# Side-chain substitutions in a minibinder against a ComGF family competence protein

The target was a ComGF family competence protein from Psychrobacillus.

Target sequence: MVLIMWSLYTTEKKVTDPQEVEWGLFIQYVEAYLNNVDSIMVQKSQPGIRFIKEGEEFDVEYASNVIRKQKNRLGNEPLLLNVQALKVSMEGQNITFFVTFFNGQQKEHTMYVTYSK

Starting binder sequence: GVDGIMEALDILYERAIKGGIEEVQDYEEIVFRVILDTKRAILKLEKEGEEEHKEAIKNYKRLLKHAKMLMLMAPKALEEKIKANQ

A model of the two together, with the target as the first chain:
């Protein structure tokens, strides 16, 4: 009984850390969008970025405990969950996302933006 | 026309350089919108017939290039004003 319960417990813990996986997928997703953009800016009224790609306007921004994507200011595609706070800064072609999760973990990643000709 | 828009953007940039943070932010939003609208216009004209619209596309590409350059120049001016306000 105890060995069976311990085995089930450790199996559940062997499930990949969901937050690390989601963080990696989020970063990979956003970075894929930041090549060949026409223009990008850090948003003023809320934490996020706004960029133009192939005639479309995209937002990646904090909203109600998530980081979400909008296309042409429509939709609500969640990209990252359980977000307590987002800070965004830009220096040159480098954009840094600083994220605090509700469990207190903090993640930081700097992404490189490339511009269209 | 396009030359008039480029002149207006240059005037807004000069005002932003001399103004406060709010003026620079307003400038960024205007230039960003010009870039979006201009890119959409180019893509539409190319889809309708690149040869038929060759001169219009050329003029819009000139505007797009100018607006993109102005947008790249803005971050330095903004950083200096933000630091000066602290």
């Amino acid at each position: 009984m105890v060995l069976i319960m311990w085995s089930l417990y450790t199996t559940e813990k062997k499930v990949t850390d969901p937050q690390e996986v989601e963080w990696g997928l989020f970063i990979q997703y956003v970075e894929a969008y930041l090549n060949n953009v026409d223009s990008i800016m850090v948003q003023k009224s809320q934490p996020g970025i706004r960029f133009i790609k192939e005639g479309e306007e995209f937002d990646v921004e904090y909203a109600s405990n998530v980081i979400r994507k909008q296309k042409n200011r429509l939709g609500n595609e969640p990209l990252l969950l359980n977000v307590q706070a987002l800070k965004v800064s830009m220096e040159g072609q480098n954009i840094t996302f600083f994220v605090t999760f509700f469990n207190g973990q903090q993640k930081e990643h700097t992404m490189y933006v490339t511009y269209s000709k | 026309g396009v030359d008039g828009i480029m002149e207006a953007l240059d005037i807004l940039y000069e005002r932003a350089i001399k103004g406060g943070i709010e003026e620079v932010q307003d400038y960024e939003e205007i230039v960003f919108r010009v870039i979006l609208d201009t890119k959409r216009a180019i893509l539409k004209l190319e889809k309708e017939g690149e040869e038929e619209h060759k001169e219009a596309i050329k003029n819009y590409k000139r505007l797009l290039k100018h607006a993109k350059m102005l947008m790249l120049m803005a971050p330095k001016a903004l950083e200096e004003k933000i630091k000066a306000n602290q």

Every structure and outcome described here reflects a computed view of the interface, not a laboratory measurement.

(1) The substitution E29→K, in helix 2 of the binder, had a strongly negative predicted effect relative to the starting design. E29 had formed a salt bridge with target K44, and the mutant could not be placed on the target with confidence. The charge reversal probably turned an attraction into a repulsion between two lysines.

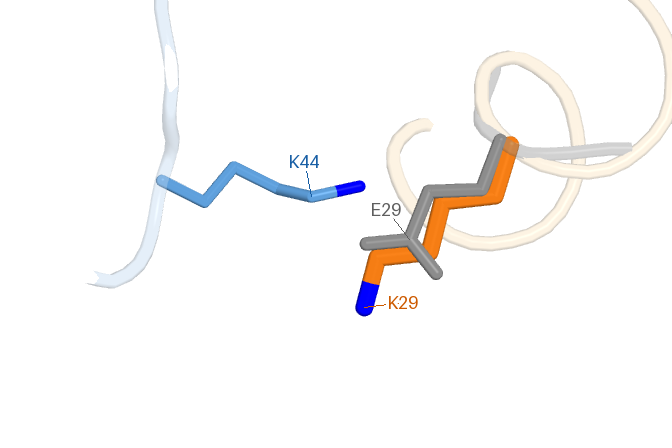
E29→K overlaid on the earlier pose beside target K44, with the old side chain in gray, the new one in orange and the target in blue. Dashes in these pictures mark polar contacts in a single prediction; a bond that most other predictions lack is treated as absent in the text.

(2) Combining I35→L and L43→T in helix 2 with K68→R in helix 3 gave a much poorer predicted binder, with no reliable pose. I35 had rested against target S39 and I52, and L43 against target E54, while K68 had made a salt bridge to target D38 and a hydrogen bond to target S116. Charge was conserved throughout, which suggested a problem of shape or polarity, although no single substitution could be blamed.

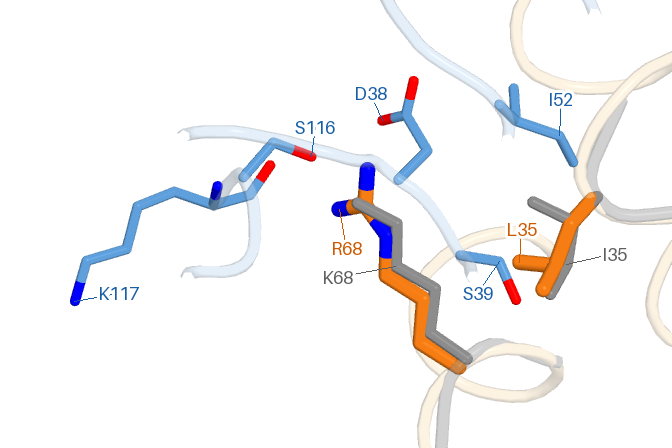
K68→R and I35→L overlaid on the earlier pose, with target D38, S39, I52 and S116.

(3) With F32→M in helix 2, the modelled interface deteriorated sharply. The phenyl ring had lain across the target's strands, touching S39, I40, M41, R50, F51, I52 and E57. Methionine is also hydrophobic, but its flexible chain presumably could not replace that broad, rigid face, and the binder's position became uncertain.

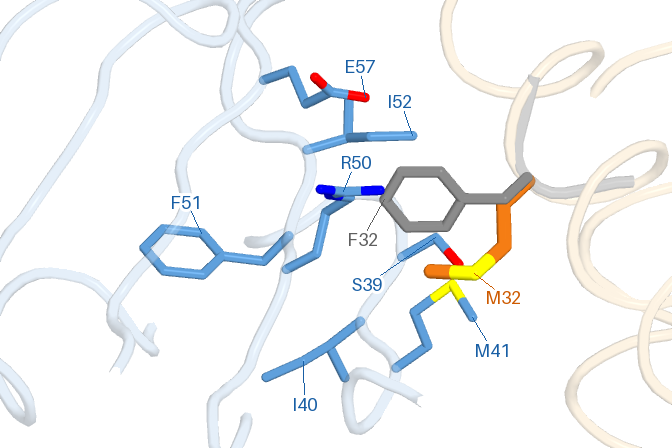
F32→M on the earlier pose, among target S39, M41, R50, F51, I52 and E57.

(4) The helix 2 pair D26→N and E29→R was computed to be highly unfavorable. D26 had only grazed target K44, whereas E29 had paired with its charge, and no dependable complex emerged without them. Together with the first mutant, this suggested that the target lysine was best met by an acidic surface.

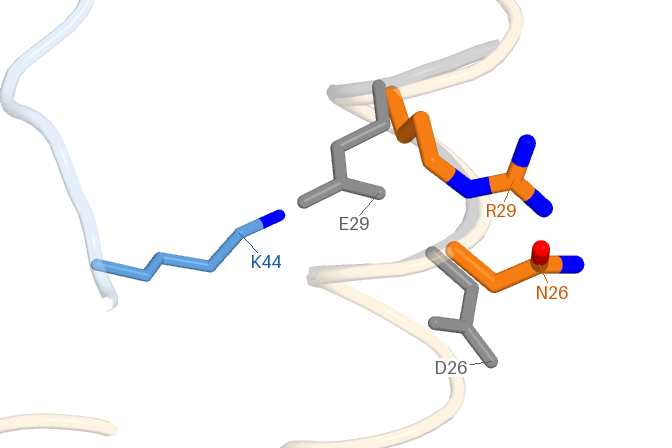
E29→R and D26→N on the earlier pose, beside target K44.

(5) The predicted effect of H53→N in a binder loop, with E55→K and A77→K in helix 3, was positive. None of these positions held a steady contact with the target before or after. Elsewhere, binder L36 gained packing against target G55, while binder R33 and E79 came near like charges on target R73 and E91, respectively. These mixed changes did not clearly explain the gain. The mutant became the best design so far, and all three substitutions were carried forward.

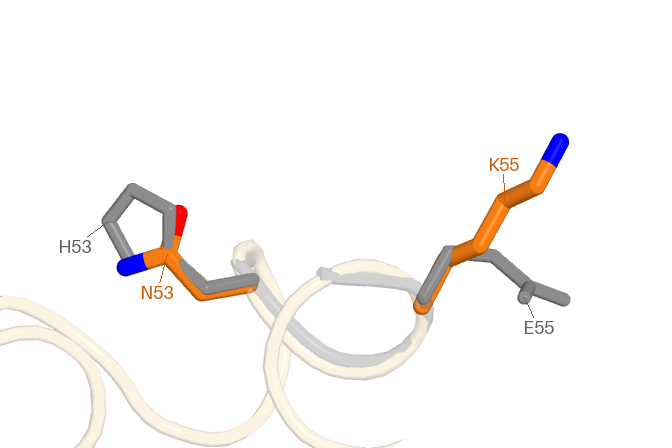
H53→N and E55→K, with no target residue near enough to be drawn.

(6) Against this new best design so far, K68→H with L72→I in helix 3 produced a far poorer predicted binder. K68 had engaged target D38 and S116, and L72 had leaned on target Y115; the mutant had no trustworthy placement. Histidine, shorter than lysine and mostly neutral, would be unlikely to sustain the salt bridge, though the isoleucine may also have contributed.

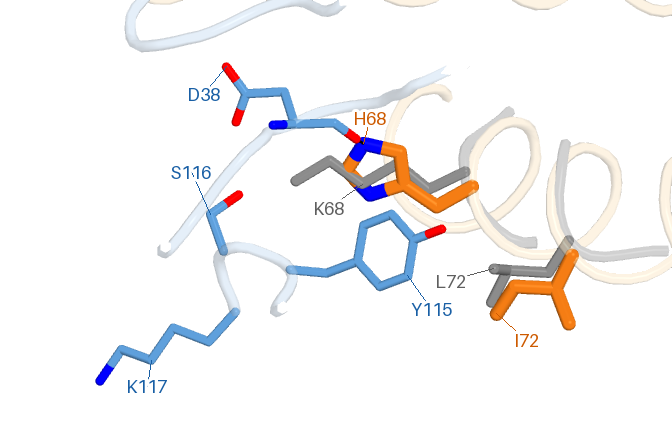
K68→H and L72→I, with target D38, Y115 and S116.

(7) When E22→K and E28→W were introduced into helix 2, the modelled interface deteriorated severely. The glutamates had merely brushed target K44 and M41, respectively, so lost contacts hardly accounted for the absence of a reliable pose. A positive charge near target K44 or a bulky indole near target M41 may have been responsible.

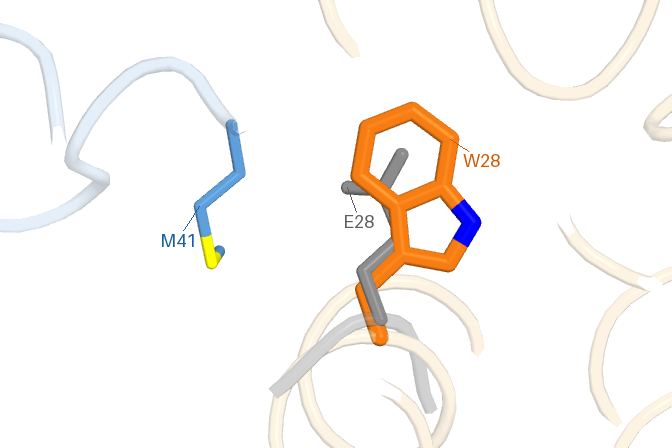
E28→W superimposed on the earlier pose, next to target M41.

(8) F32→H with K39→R, both in helix 2, was computed to be unfavorable. H32 kept most of the ring's packing and added a hydrogen bond to target S39, but both it and binder L36 lost contact with target E57. R39 preserved the salt bridge to target D38, and binder E28 gained packing against target M41. The new contacts apparently did not make up for a smaller, more polar ring, although a cost from the arginine could not be excluded.

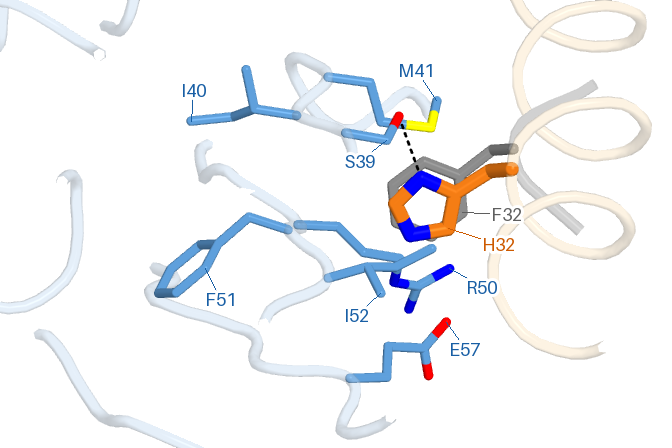
F32→H among target S39, M41, R50, F51, I52 and E57.

(9) R33→L in helix 2 and K68→L in helix 3 together had a large negative predicted effect, leaving the pose unresolved. Removing R33 eliminated a like-charge approach to target R73, but also a salt bridge to target E57. Leucine at position 68 could offer neither the charge nor the hydrogen bond donor that had suited target D38 and S116, which may have been the greater loss.

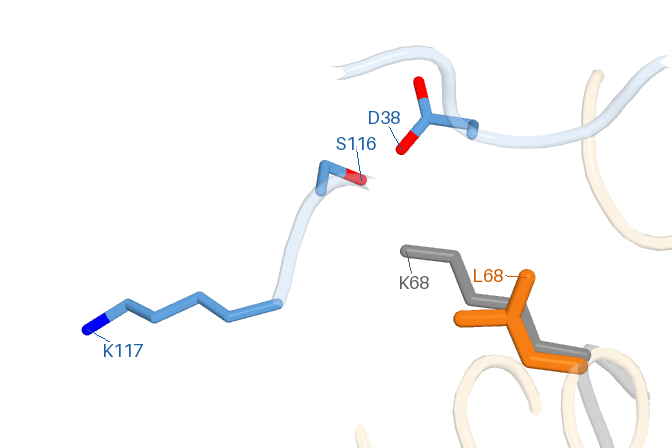
K68→L on the earlier pose, with target D38, S116 and K117.

(10) The single substitution I35→F in helix 2 yielded a much poorer predicted binder. Isoleucine had fitted against target S39 and I52, whereas the mutant could not be positioned reliably. The aromatic ring was plausibly too large for the space between the helix and the target's strands.

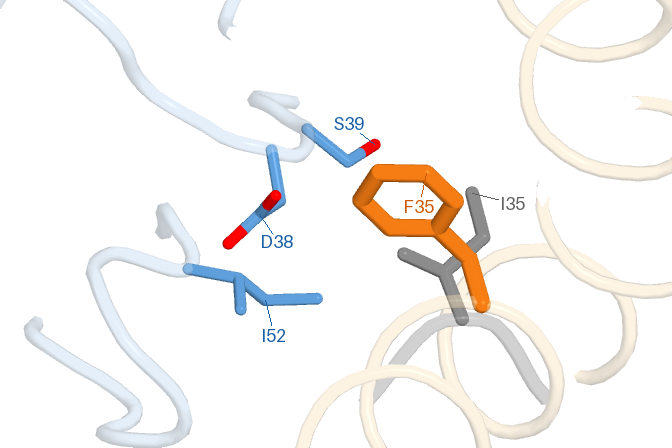
I35→F overlaid on the earlier pose, with target D38, S39 and I52.

(11) At the same position, I35→L was computed to be strongly unfavorable, again without a credible pose. Leucine matches isoleucine in size but branches farther from the backbone, so packing against target S39 and I52 appeared to depend on exact shape. This substitution alone might have sufficed to explain the second mutant.

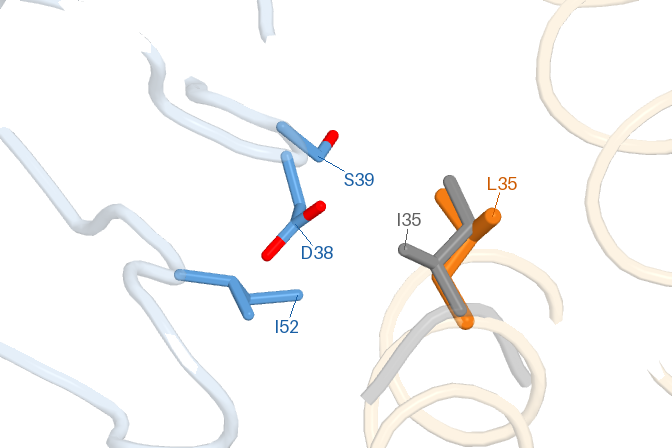
I35→L overlaid on the earlier pose, with target D38, S39 and I52.

(12) With R33→D in helix 2 and P75→A in helix 3, the modelled interface improved greatly. Position 33 gave up its salt bridge to target E57, but now presented an opposite charge to target R73, which it touched lightly. Position 75 had no steady target contact in either form. Binder E22, E28 and E79 gained packing against target K44, M41 and E91, respectively. Relief of repulsion and removal of a helix-disrupting proline were both plausible causes, and could not be separated. Both substitutions were retained in the best design so far.

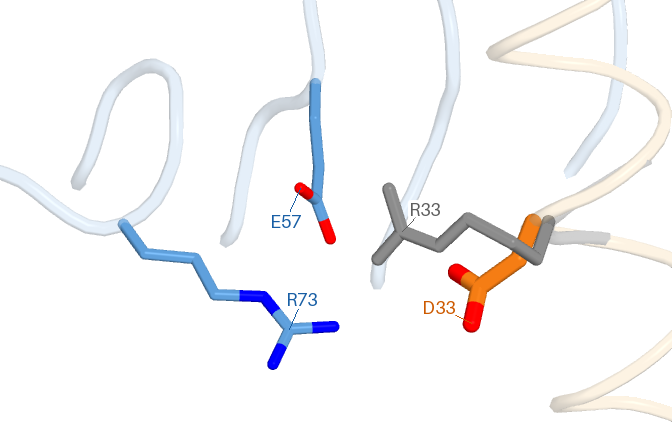
R33→D, with target E57 and R73.

(13) On that background, the predicted effect of L36→I in helix 2 was strongly negative. The side chain still met target I52 and G55 but exchanged target E57 for E56. Binder R40 lost its packing against target G55, although binder D33 gained a salt bridge to target R73. Branching closer to the backbone probably disturbed the local fit by more than the new ion pair could repay.

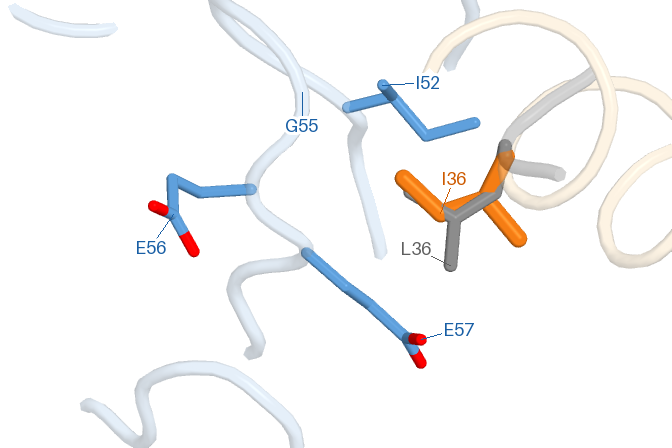
L36→I, with target I52, G55, E56 and E57.

(14) The mutant carrying Q25→F and L43→E in helix 2 and L72→Y in helix 3 was a far poorer predicted binder. Position 25 still lay against target K44, and position 43 still skimmed target E54 and G55. Y72, however, lost the leucine's contact with target Y115, and binder R40 no longer packed against target G55. These losses offered a likely explanation, but no substitution was tested alone.

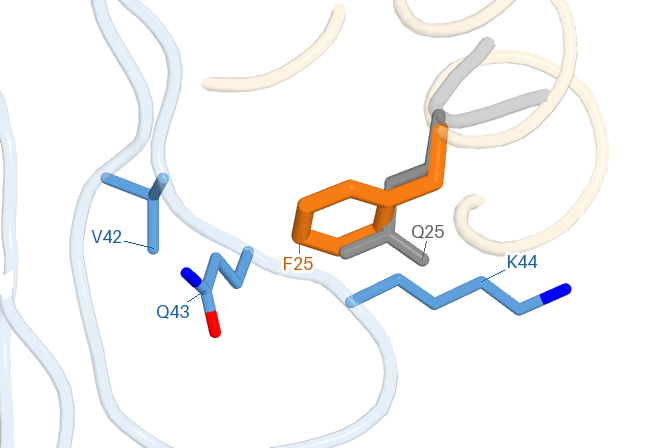
Q25→F, with target V42, Q43 and K44.

(15) After E29→Q in helix 2 and K68→N in helix 3, the modelled interface deteriorated greatly. E29 by now packed against target M41; glutamine kept that contact and added a hydrogen bond to target R50. The short, neutral N68 scarcely reached target D38 and lost the bond to target S116. The binder shifted, and its E28 left target M41, consistent with K68 having served as an anchor.

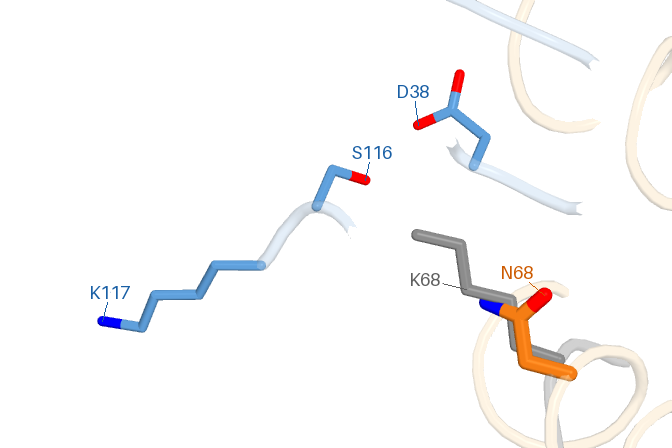
K68→N, with target D38, S116 and K117.

(16) L43→I in helix 2 was computed to be essentially neutral and was not carried forward. Both isomers made only glancing contact with target E54 and G55. At this edge of the interface, branching seemed to matter little.

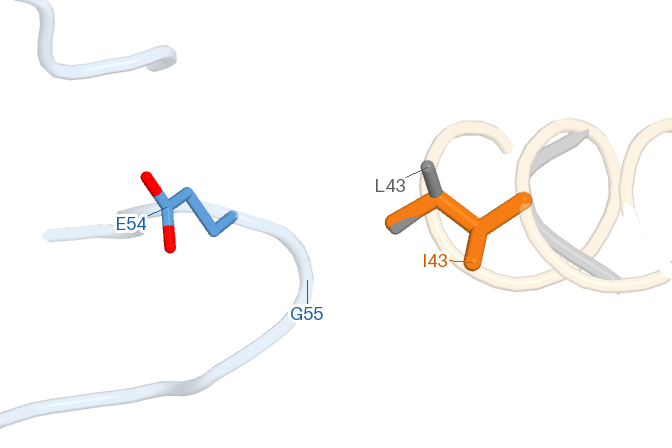
L43→I beside target E54 and G55.

(17) Pairing D33→S in helix 2 with K68→F in helix 3 had a strongly negative predicted effect, and no convincing complex was obtained. Serine removed the negative charge near target R73, while phenylalanine could not reproduce the lysine's polar bonds to target D38 and S116. Either loss could have contributed.

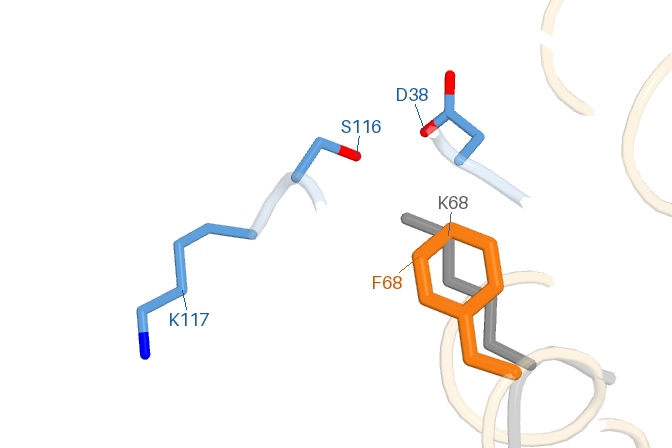
K68→F on the earlier pose, with target D38, S116 and K117.

(18) A75→Q in helix 3 gave a better predicted binder. Alanine had made no steady contact, whereas glutamine hydrogen-bonded to the backbone of target I40 and packed against target M90. Its length and terminal amide apparently let it bridge a gap to the target's strands. The substitution joined the best design so far.

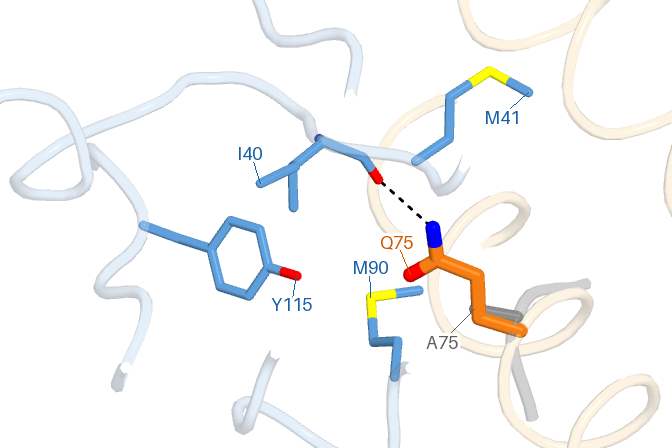
A75→Q, with target I40, M41, M90 and Y115.

(19) The helix 2 combination E22→L, E28→D and F32→Y was computed to be highly unfavorable, with no well-defined pose. Leucine could not keep the salt bridge from E22 to target K44, aspartate had less reach toward target M41, and the tyrosine hydroxyl may have crowded the target surface around R50, F51 and I52. Their separate effects remained unknown.

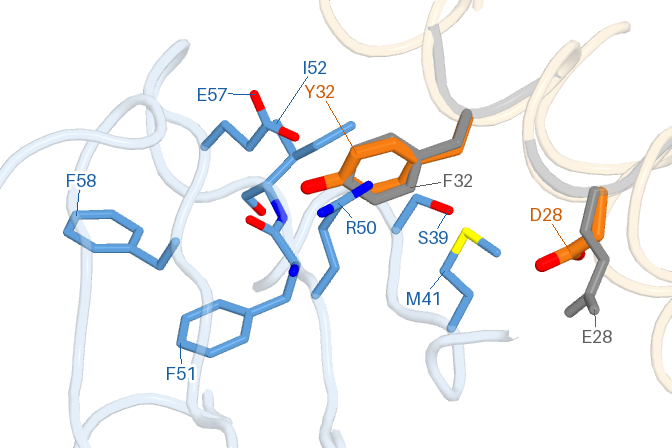
F32→Y and E28→D on the earlier pose, among target S39, M41, R50, F51, I52 and E57.

The best design overall was mutant 18, a far better predicted binder than the starting design. It carried R33→D, H53→N, E55→K, P75→Q (by way of alanine) and A77→K.

Final binder sequence: GVDGIMEALDILYERAIKGGIEEVQDYEEIVFDVILDTKRAILKLEKEGEEENKKAIKNYKRLLKHAKMLMLMAQKKLEEKIKANQ

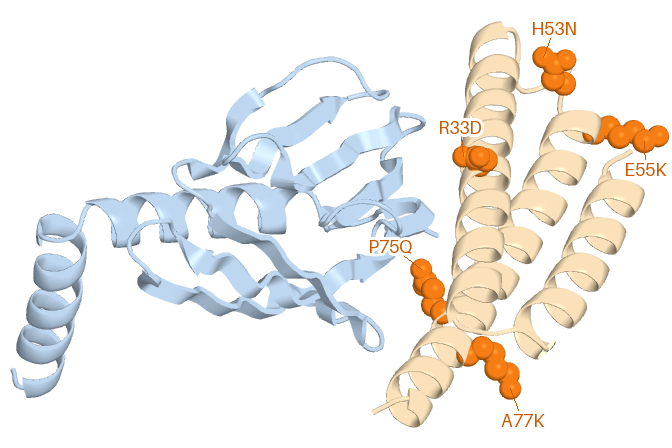
The whole final complex, with the target in pale blue, the binder in pale orange and side chains that differ from the start as orange spheres.

For this target, the predictions favored a precisely shaped hydrophobic core on binder helix 2: F32 across the target's strands, with I35 and L36 beside target I52. Polar contacts surrounded this core. Binder K39 and K68 paired with target D38, K68 also bonded to target S116, and binder R40 donated hydrogen bonds to target N72 and the G55 backbone. An acidic patch was preferred near target K44 and M41, with binder E22 and D26 finally pairing with the lysine and E28 and E29 lying against the methionine. On helix 3, the favored design placed L72 against target Y115, Q75 at the target I40 backbone and K83 opposite target E91. Aspartate at binder position 33 and removal of the proline at 75 were supported only jointly.

The predictions disfavored positive charge at binder position 29, methionine at 32, phenylalanine at 35, and even the exchange of leucine and isoleucine at 35 or 36, a swap tolerated at peripheral position 43. They also argued for keeping K68, since every mutant lacking it was a much poorer predicted binder, although each carried other substitutions as well.